A glutamate sat at the heart of this site, on a helix crowded with other acidic side chains. It belonged to our target, a DUF1987 domain-containing protein from Marinoscillum sp., and the binder was an antibody Fv with a heavy chain (HC) and a light chain (LC).

The target: MVDFQIEATLNSPLIRLESDAGRILIQGRSTPESSIGIYFPVIEKVKKLFANVPRIDVTISLLYFNTSSSKCLFDLFKELKRLERRGAELSVHWYYEHDDEDMLETGEDYADILDLPFHFHPLIQMDNDSTPIAC

The starting design: VH: DVQLQESGPSLVKPSQTLSLTCSVTGDSVTSGRWSWIRKFPGNRLEYMGYVNPYGITYYNPSLKSRISITRDTSKNQYYLDLNSVTTEDTATYYCANTRNGYWGQGTLVTVSA VL: DIVLTQSPATLSVTPGNSVSLSCRASQSVEFRLHWYQQKSHESPRLLIKFISKSESGIPSRFSGSGSGTDFTLSINSVETEDFGMYFCQQRQTRPSTFGGGTKLEIK

Co-folded model of the target and the binder:
């Protein structure tokens, strides 16, 4: 089921690719010293594993990411746009803490630049005492 | 210690282009949305538009093709051009990063013959 | 455009009394409703973000509440330095919009 996974660290996200389910998950924090070192292999795997996947659901749930990660995420979304143009049905689910305008604005900017179908989900976890922390 | 400072003419004639500069210190014009906002006589605030980290702009539809926002990353400045002004464009113009609460002190621009 | 209607337009108060300022949105702005203070000859000062989150350095007598379309800025025990204009802003839907303001003045 899981074709490719990078485990989360304090400075880098969990990344999971499930091509038979059409799912991509990026979750946690992204402040690595080498964003290219993490994201370039992911982008190459997406090109190969999702080439013929008819529906792709992408979940982005990042508490924080730095400028170099932002550039790498942009490259990932460019590849997803290429897959959409070839016929894939794409949905991007962008999670953000409800008071994190910087995170929300970044997702909106990606959606506008690339004309991608983003769905924005505020995280509101006050009812069960859980904190929306991704490691 | 982010500071924003508007500069430009205080008087512009009708039909001319209003051109303003915002100088930013303490942060980069590539690190967020940098906006122009104006306050009319009578205290009405209008959000004019922004430039984002990628250099892509958003403009209030009320201003349509009259507005242009640009930036110069080497000078850490961004600019407002408002074409074909009328007396209704008389306002105090602010550069701002409203998400972080950073505002310039504002510059009054009067459009008068 | 989302219209923000602030009421009252002018609020006269004796220092030491408490006041509430209303901001109503024409459609839901979820959590993205913010409050500013603007004194004469000054730029706007951000007081409250996201309905109720006070900015650093803002006196505790300022608080925000509400949800969806109905929002309130409360000032407990108004001080002479609090007189001026108060604006709400929404950032839920572009273009971002501001309310018409409430002038807080000495009674």
């Amino acid at each position: 089921m899981v074709d490719f996974q990078i485990e989360a660290t304090l400075n880098s996200p969990l990344i999971r690719l499930e091509s038979d389910a059409g799912r991509i998950l990026i979750q946690g924090r992204s402040t690595p010293e080498s964003s290219i070192g993490i994201y370039f292999p992911v982008i190459e795997k997406v090109k190969k594993l999702f080439a013929n996947v008819p529906r792709i659901d992408v979940t982005i749930s990042l508490l924080y990411f730095n400028t170099s990660s932002s550039k790498c995420l942009f490259d990932l979304f460019k590849e997803l746009k290429r897959l959409e143009r070839r016929g894939a049905e794409l949905s991007v689910h962008w999670y953000y803490e409800h008071d994190d305008e910087d995170m929300l604005e970044t997702g909106e900017d990606y959606a506008d630049i690339l004309d991608l179908p983003f769905h924005f989900h505020p995280l509101i976890q006050m009812d069960n005492d859980s904190t929306p922390i991704a490691c | 210690d982010v500071q924003l400072q508007e500069s430009g003419p205080s008087l512009v004639k009708p039909s001319q282009t209003l051109s303003l500069t915002c100088s930013v210190t303490g942060d980069s014009v590539t690190s967020g949305r940098w906006s122009w906002i104006r306050k009319f006589p009578g205290n009405r605030l209008e959000y004019m538009g922004y430039v984002n980290p990628y250099g892509i702009t958003y403009y209030n539809p009320s201003l349509k093709s009259r507005i242009s926002i640009t930036r110069d990353t080497s000078k850490n400045q961004y600019y407002l051009d408002l074409n074909s002004v009328t007396t209704e464009d008389t306002a105090t113009y602010y550069c701002a990063n409203t998400r972080n609460g950073y505002w310039g002190q504002g510059t009054l621009v009067t459009v008068s013959a | 455009d989302i219209v923000l209607t602030q009421s009252p337009a002018t609020l006269s108060v004796t220092p030491g009394n408490s006041v509430s300022l209303s901001c109503r949105a024409s459609q839901s702005v979820e959590f993205r409703l913010h409050w500013y203070q603007q004194k004469s000859h000054e730029s706007p000062r951000l007081l409250i973000k996201f309905i109720s989150k006070s900015e650093s350095g803002i006196p505790s007598r300022f608080s925000g509440s509400g949800s969806g379309t109905d929002f309130t800025l409360s000032i407990n025990s108004v001080e002479t330095e609090d007189f001026g204009m108060y604006f709400c802003q929404q950032r839920q839907t572009r273009p971002s919009t501001f309310g018409g303001g409430t002038k807080l003045e000495i009674k």

Every structure and outcome you will meet was predicted by a model, with no experimental check. Numbering runs sequentially along each chain, without an antibody scheme, and residues not marked HC or LC are the target's. The glutamate was Glu105, and it began between HC Arg33 and HC Arg99.

We began in CDR-L1 with LC F31T, where the phenylalanine lay against His98 and Ile124. Predicted affinity hardly moved, and the starting design remained the running best. Threonine only grazed Ile124, so the ring seemed dispensable.

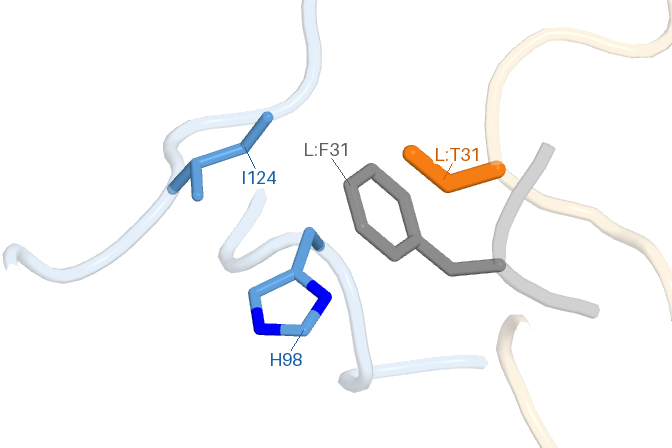
LC F31T beside target His98 and Ile124, with the old side chain gray, the new one orange and the target's residues blue. The close-ups each come from a single predicted structure, whose polar contacts are dashed; the text counts only contacts that most of the models share.

Then came LC F31L with LC R32Q. Beside that same phenylalanine, the arginine had hydrogen-bonded to Tyr96 and rested on Leu104. This variant ranked far higher and became the running best. LC Leu31 covered His98, LC Gln32 hydrogen-bonded to the His98 backbone, and LC Arg94 gained a salt bridge to Glu108. Smaller side chains may have let the loop sit closer, though neither substitution was tested alone.

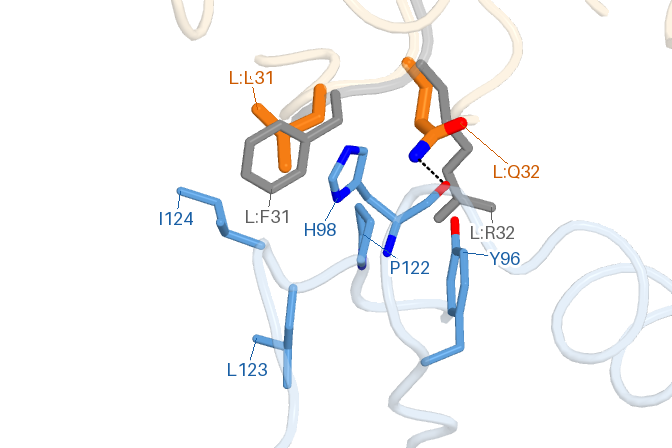
LC F31L and R32Q near target Tyr96, His98, Pro122, Leu123 and Ile124, with the old binder laid onto the new pose.

HC Y50W enlarged a CDR-H2 tyrosine that just brushed Glu108 and Asp112. The predicted effect was negative, and the substitution was dropped. Tryptophan barely reached Asp112, while HC Arg33 lost its hydrogen bond to the Glu105 backbone and HC Arg99 its salt bridge to Glu101. The larger ring probably nudged its neighbours out of place.

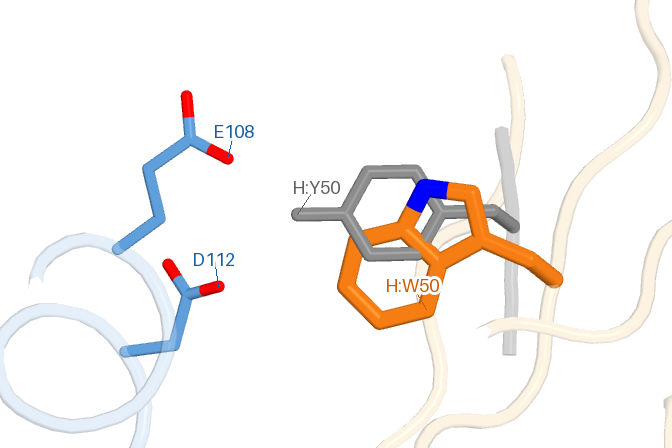
HC Y50W with target Glu108 and Asp112.

In CDR-L3, LC R94P replaced an arginine salt-bridged to Glu108 and Asp112. By the model, this variant was far less likely to bind, and we left it behind. It could not be placed reliably on the target. Proline has neither charge nor reach, and it restricts the backbone, so either lost pairing or a reshaped loop could have been responsible.

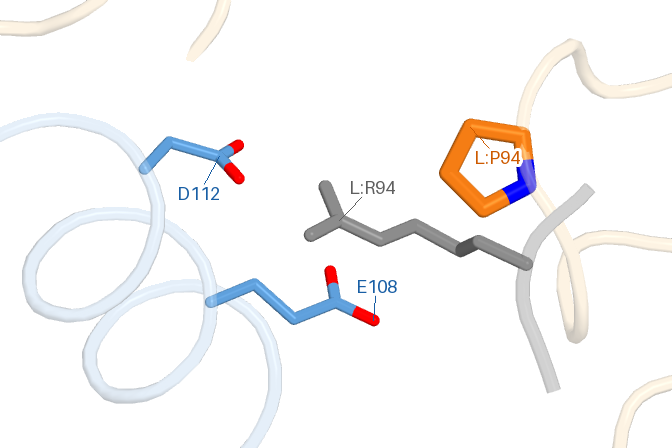
LC R94P with target Glu108 and Asp112.

The next variant combined HC Y50F, HC P53A and LC S96P. The tyrosine skimmed Glu108 and Asp112; the other two positions had no lasting hold on the target. It ranked higher, and all three substitutions entered the running best. HC Phe50 only grazed Asp112, and the other new residues stayed clear. Nearby, HC Tyr54 and HC Ile56 settled onto Ile113, although salt bridges to Glu101 were lost. An indirect change in loop shape was plausible, with no single substitution identifiable as the cause.

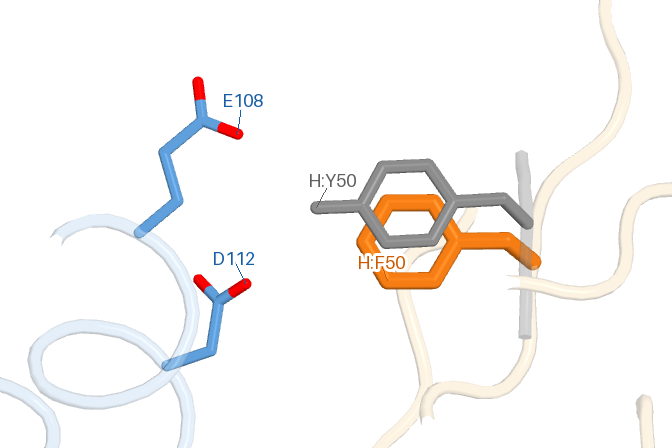
HC Y50F with target Glu108 and Asp112.

HC N52Y arrived with LC L31F. The asparagine had hydrogen-bonded to Asp109, and the leucine touched His98, Ile124 and Cys135. Predicted affinity fell sharply, so the running best stood. No dependable pose emerged. Since the starting design had accommodated LC Phe31, the likelier trouble was a bulky tyrosine in place of a short hydrogen-bond donor, though the pair was not separated.

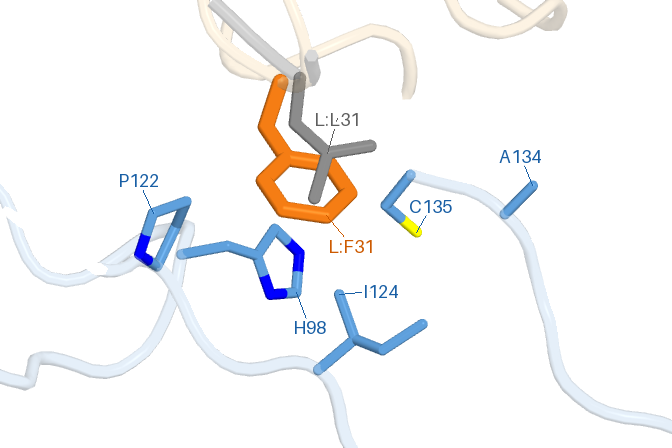
LC L31F among target His98, Pro122, Ile124, Ala134 and Cys135.

Now consider HC F50V, HC R99K and LC E30I. The phenylalanine skimmed Asp112, and the glutamate lay against Pro122 and Cys135. The arginine, in CDR-H3, rested on Glu101 and paired with Asp102 and Glu105. This variant was expected to be a much weaker binder and was discarded. Its position on the target was uncertain. Lysine keeps the charge but lacks arginine's broad, flat head for bridging carboxylates, which may have mattered alongside the other substitutions.

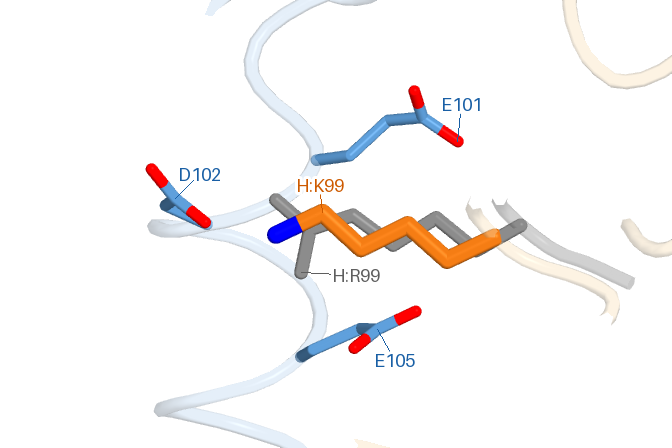
HC R99K near target Glu101, Asp102 and Glu105, with the variant laid onto the earlier design's pose.

HC R99N was paired with LC L31I, changing the same arginine and the leucine on His98, Ile124 and Cys135. The result ranked far lower, and neither was kept. The model found no convincing placement. Short, neutral asparagine cannot form salt bridges, though isoleucine's branching near the backbone might also have interfered.

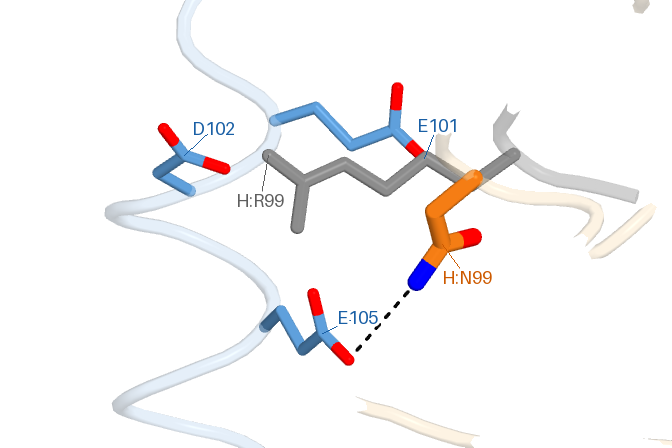
HC R99N with target Glu101, Asp102 and Glu105.

Another variant joined HC R99N to HC I56R and LC F50M. Besides the arginine's acidic partners, this involved the isoleucine's contact with Asp112 and Ile113, and the phenylalanine's with His98, Asp99 and Glu101. The predicted effect was strongly negative, leaving the running best unchanged. Again the pose was unreliable. Every variant lacking HC Arg99 had fared this way, which suggested it was important, although it was never changed alone.

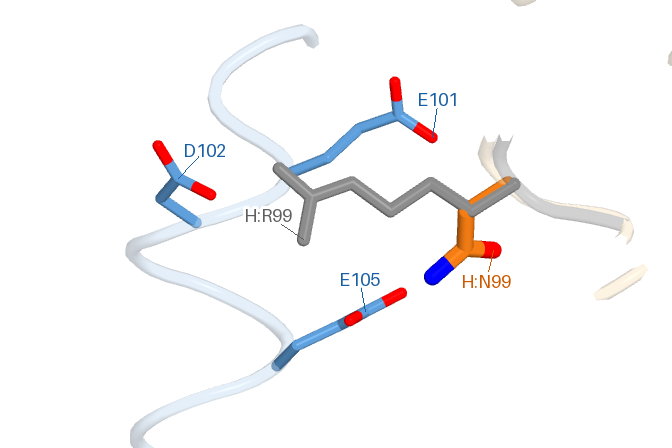
HC R99N near target Glu101, Asp102 and Glu105, with the variant laid onto the earlier design's pose.

HC Y54L exchanged a tyrosine lying across Asp109 and Ile113. Predicted affinity rose, making this the running best. Leucine itself scarcely touched Ile113. Elsewhere, HC Arg99 regained Glu101, LC Arg94 paired again with Glu108, and LC Gln92 hydrogen-bonded to the Phe120 backbone, while some packing was lost. Perhaps removing the ring let the Fv settle into better polar contacts.

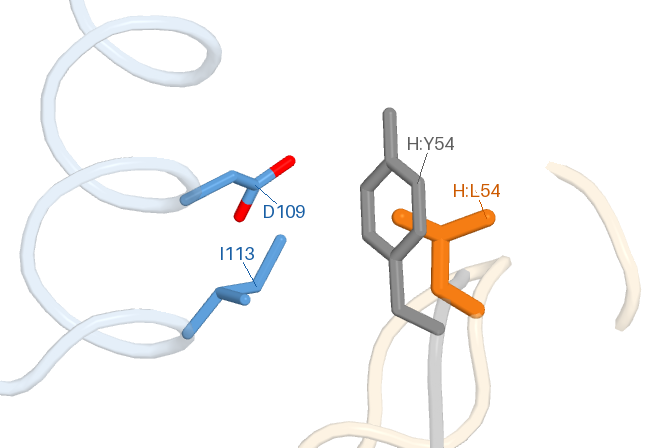
HC Y54L with target Asp109 and Ile113.

HC I56V shortened an isoleucine that rested on Ile113. The ranking stayed about level, and isoleucine was retained. Valine made only glancing contact with Asp112 and Ile113, suggesting that close packing here contributed little.

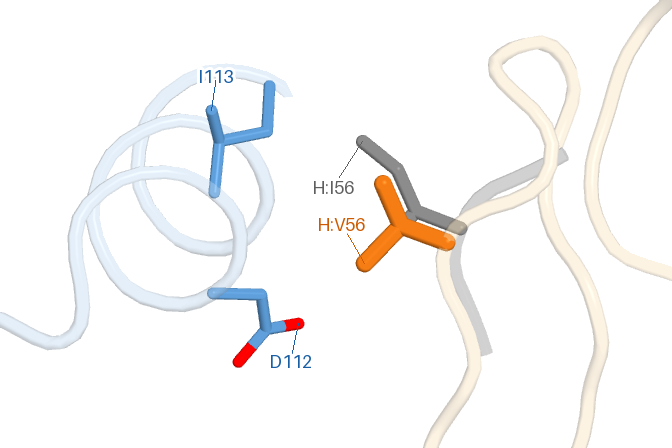
HC I56V with target Asp112 and Ile113.

We then saw HC I56G, LC E30M and LC R91K. The isoleucine sat on Ile113, the glutamate on Pro122, and the arginine lay against Leu104 while pairing with Glu108. The model judged this variant far less likely to bind, and it went no further. Glycine barely met Ile113, methionine moved to Cys135, and lysine paired with Glu101 instead. HC Arg99 lost Glu101, and LC Gln32 lost its hydrogen bond to Tyr96. A rearranged charge network may have been costly, but the three effects could not be disentangled.

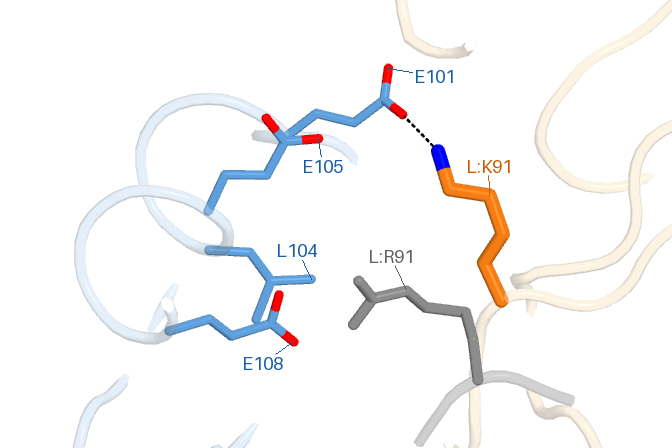
LC R91K with target Glu101, Leu104, Glu105 and Glu108.

HC R33M came with LC L31I and LC F50G. This CDR-H1 arginine had hydrogen-bonded to the Glu105 backbone and paired with Glu108 and Asp109. The leucine touched His98, Pro122 and Cys135, and the phenylalanine covered His98, Asp99 and Glu101. Down went predicted affinity, steeply, and the variant was set aside. It had no trustworthy pose. Methionine cannot supply those polar bonds and glycine removes the ring, so either could have contributed.

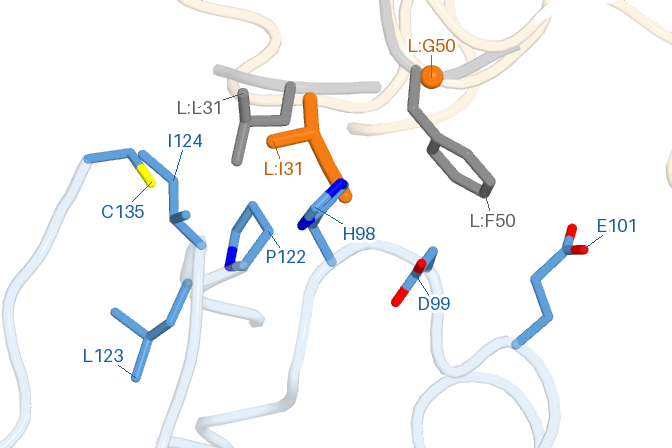
LC L31I and F50G near target His98, Asp99, Glu101, Pro122, Leu123, Ile124 and Cys135, with the variant laid onto the earlier design's pose.

HC R33F, LC E30W and LC K53N changed that same arginine, the glutamate on Pro122, and a lysine salt-bridged to Asp99. The variant ranked far below the running best and was not adopted. Its placement was doubtful too. Removing two positive charges facing an acidic surface offered a likely explanation, though the bulky tryptophan could have added to it.

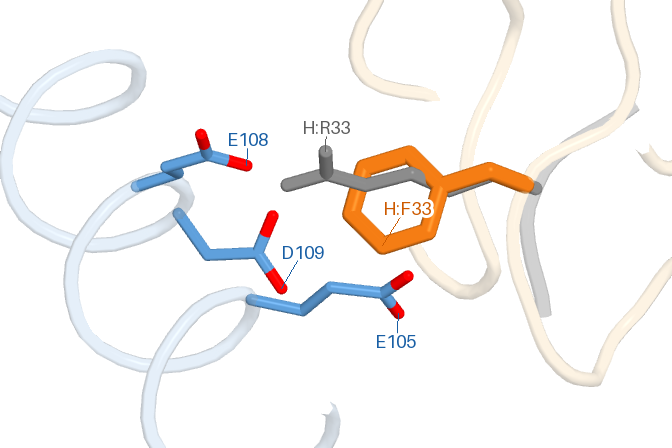
HC R33F near target Glu105, Glu108 and Asp109, with the variant laid onto the earlier design's pose.

The overall best therefore carried HC Y50F, P53A and Y54L with LC F31L, R32Q and S96P. It ranked far above the start, with a confidently predicted interface.

Its sequence: VH: DVQLQESGPSLVKPSQTLSLTCSVTGDSVTSGRWSWIRKFPGNRLEYMGFVNALGITYYNPSLKSRISITRDTSKNQYYLDLNSVTTEDTATYYCANTRNGYWGQGTLVTVSA VL: DIVLTQSPATLSVTPGNSVSLSCRASQSVELQLHWYQQKSHESPRLLIKFISKSESGIPSRFSGSGSGTDFTLSINSVETEDFGMYFCQQRQTRPPTFGGGTKLEIK

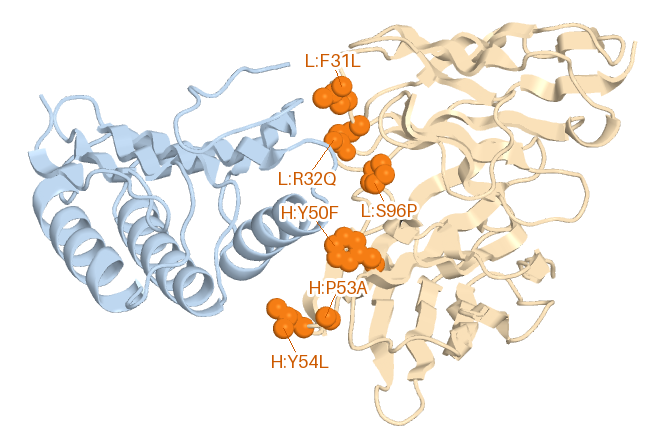
The whole final complex, with the target pale blue, the binder pale orange and side chains that differ from the start as orange spheres.

So what did this target want? The predictions favored arginines along its acidic helix: HC Arg99 at Glu101, Asp102 and Glu105, HC Arg33 at Glu105, Glu108 and Asp109, LC Arg91 at Glu108, and LC Arg94 at Glu108 and Asp112. Only the last was tested alone. Around them, the best design kept HC Asn52 as a short donor to Asp109, LC Lys49 and LC Lys53 against Glu101 and Asp99, and LC Phe50 over the His98 loop.

At the edges, the predictions favored moderate size: LC Leu31 with LC Gln32 near His98 and Tyr96, and HC Leu54 with HC Ile56 or Val56 near Ile113. They argued against tryptophan at HC 50, probably against bulk at HC 52, and against giving up those arginines, even in combinations that kept the charge with lysine.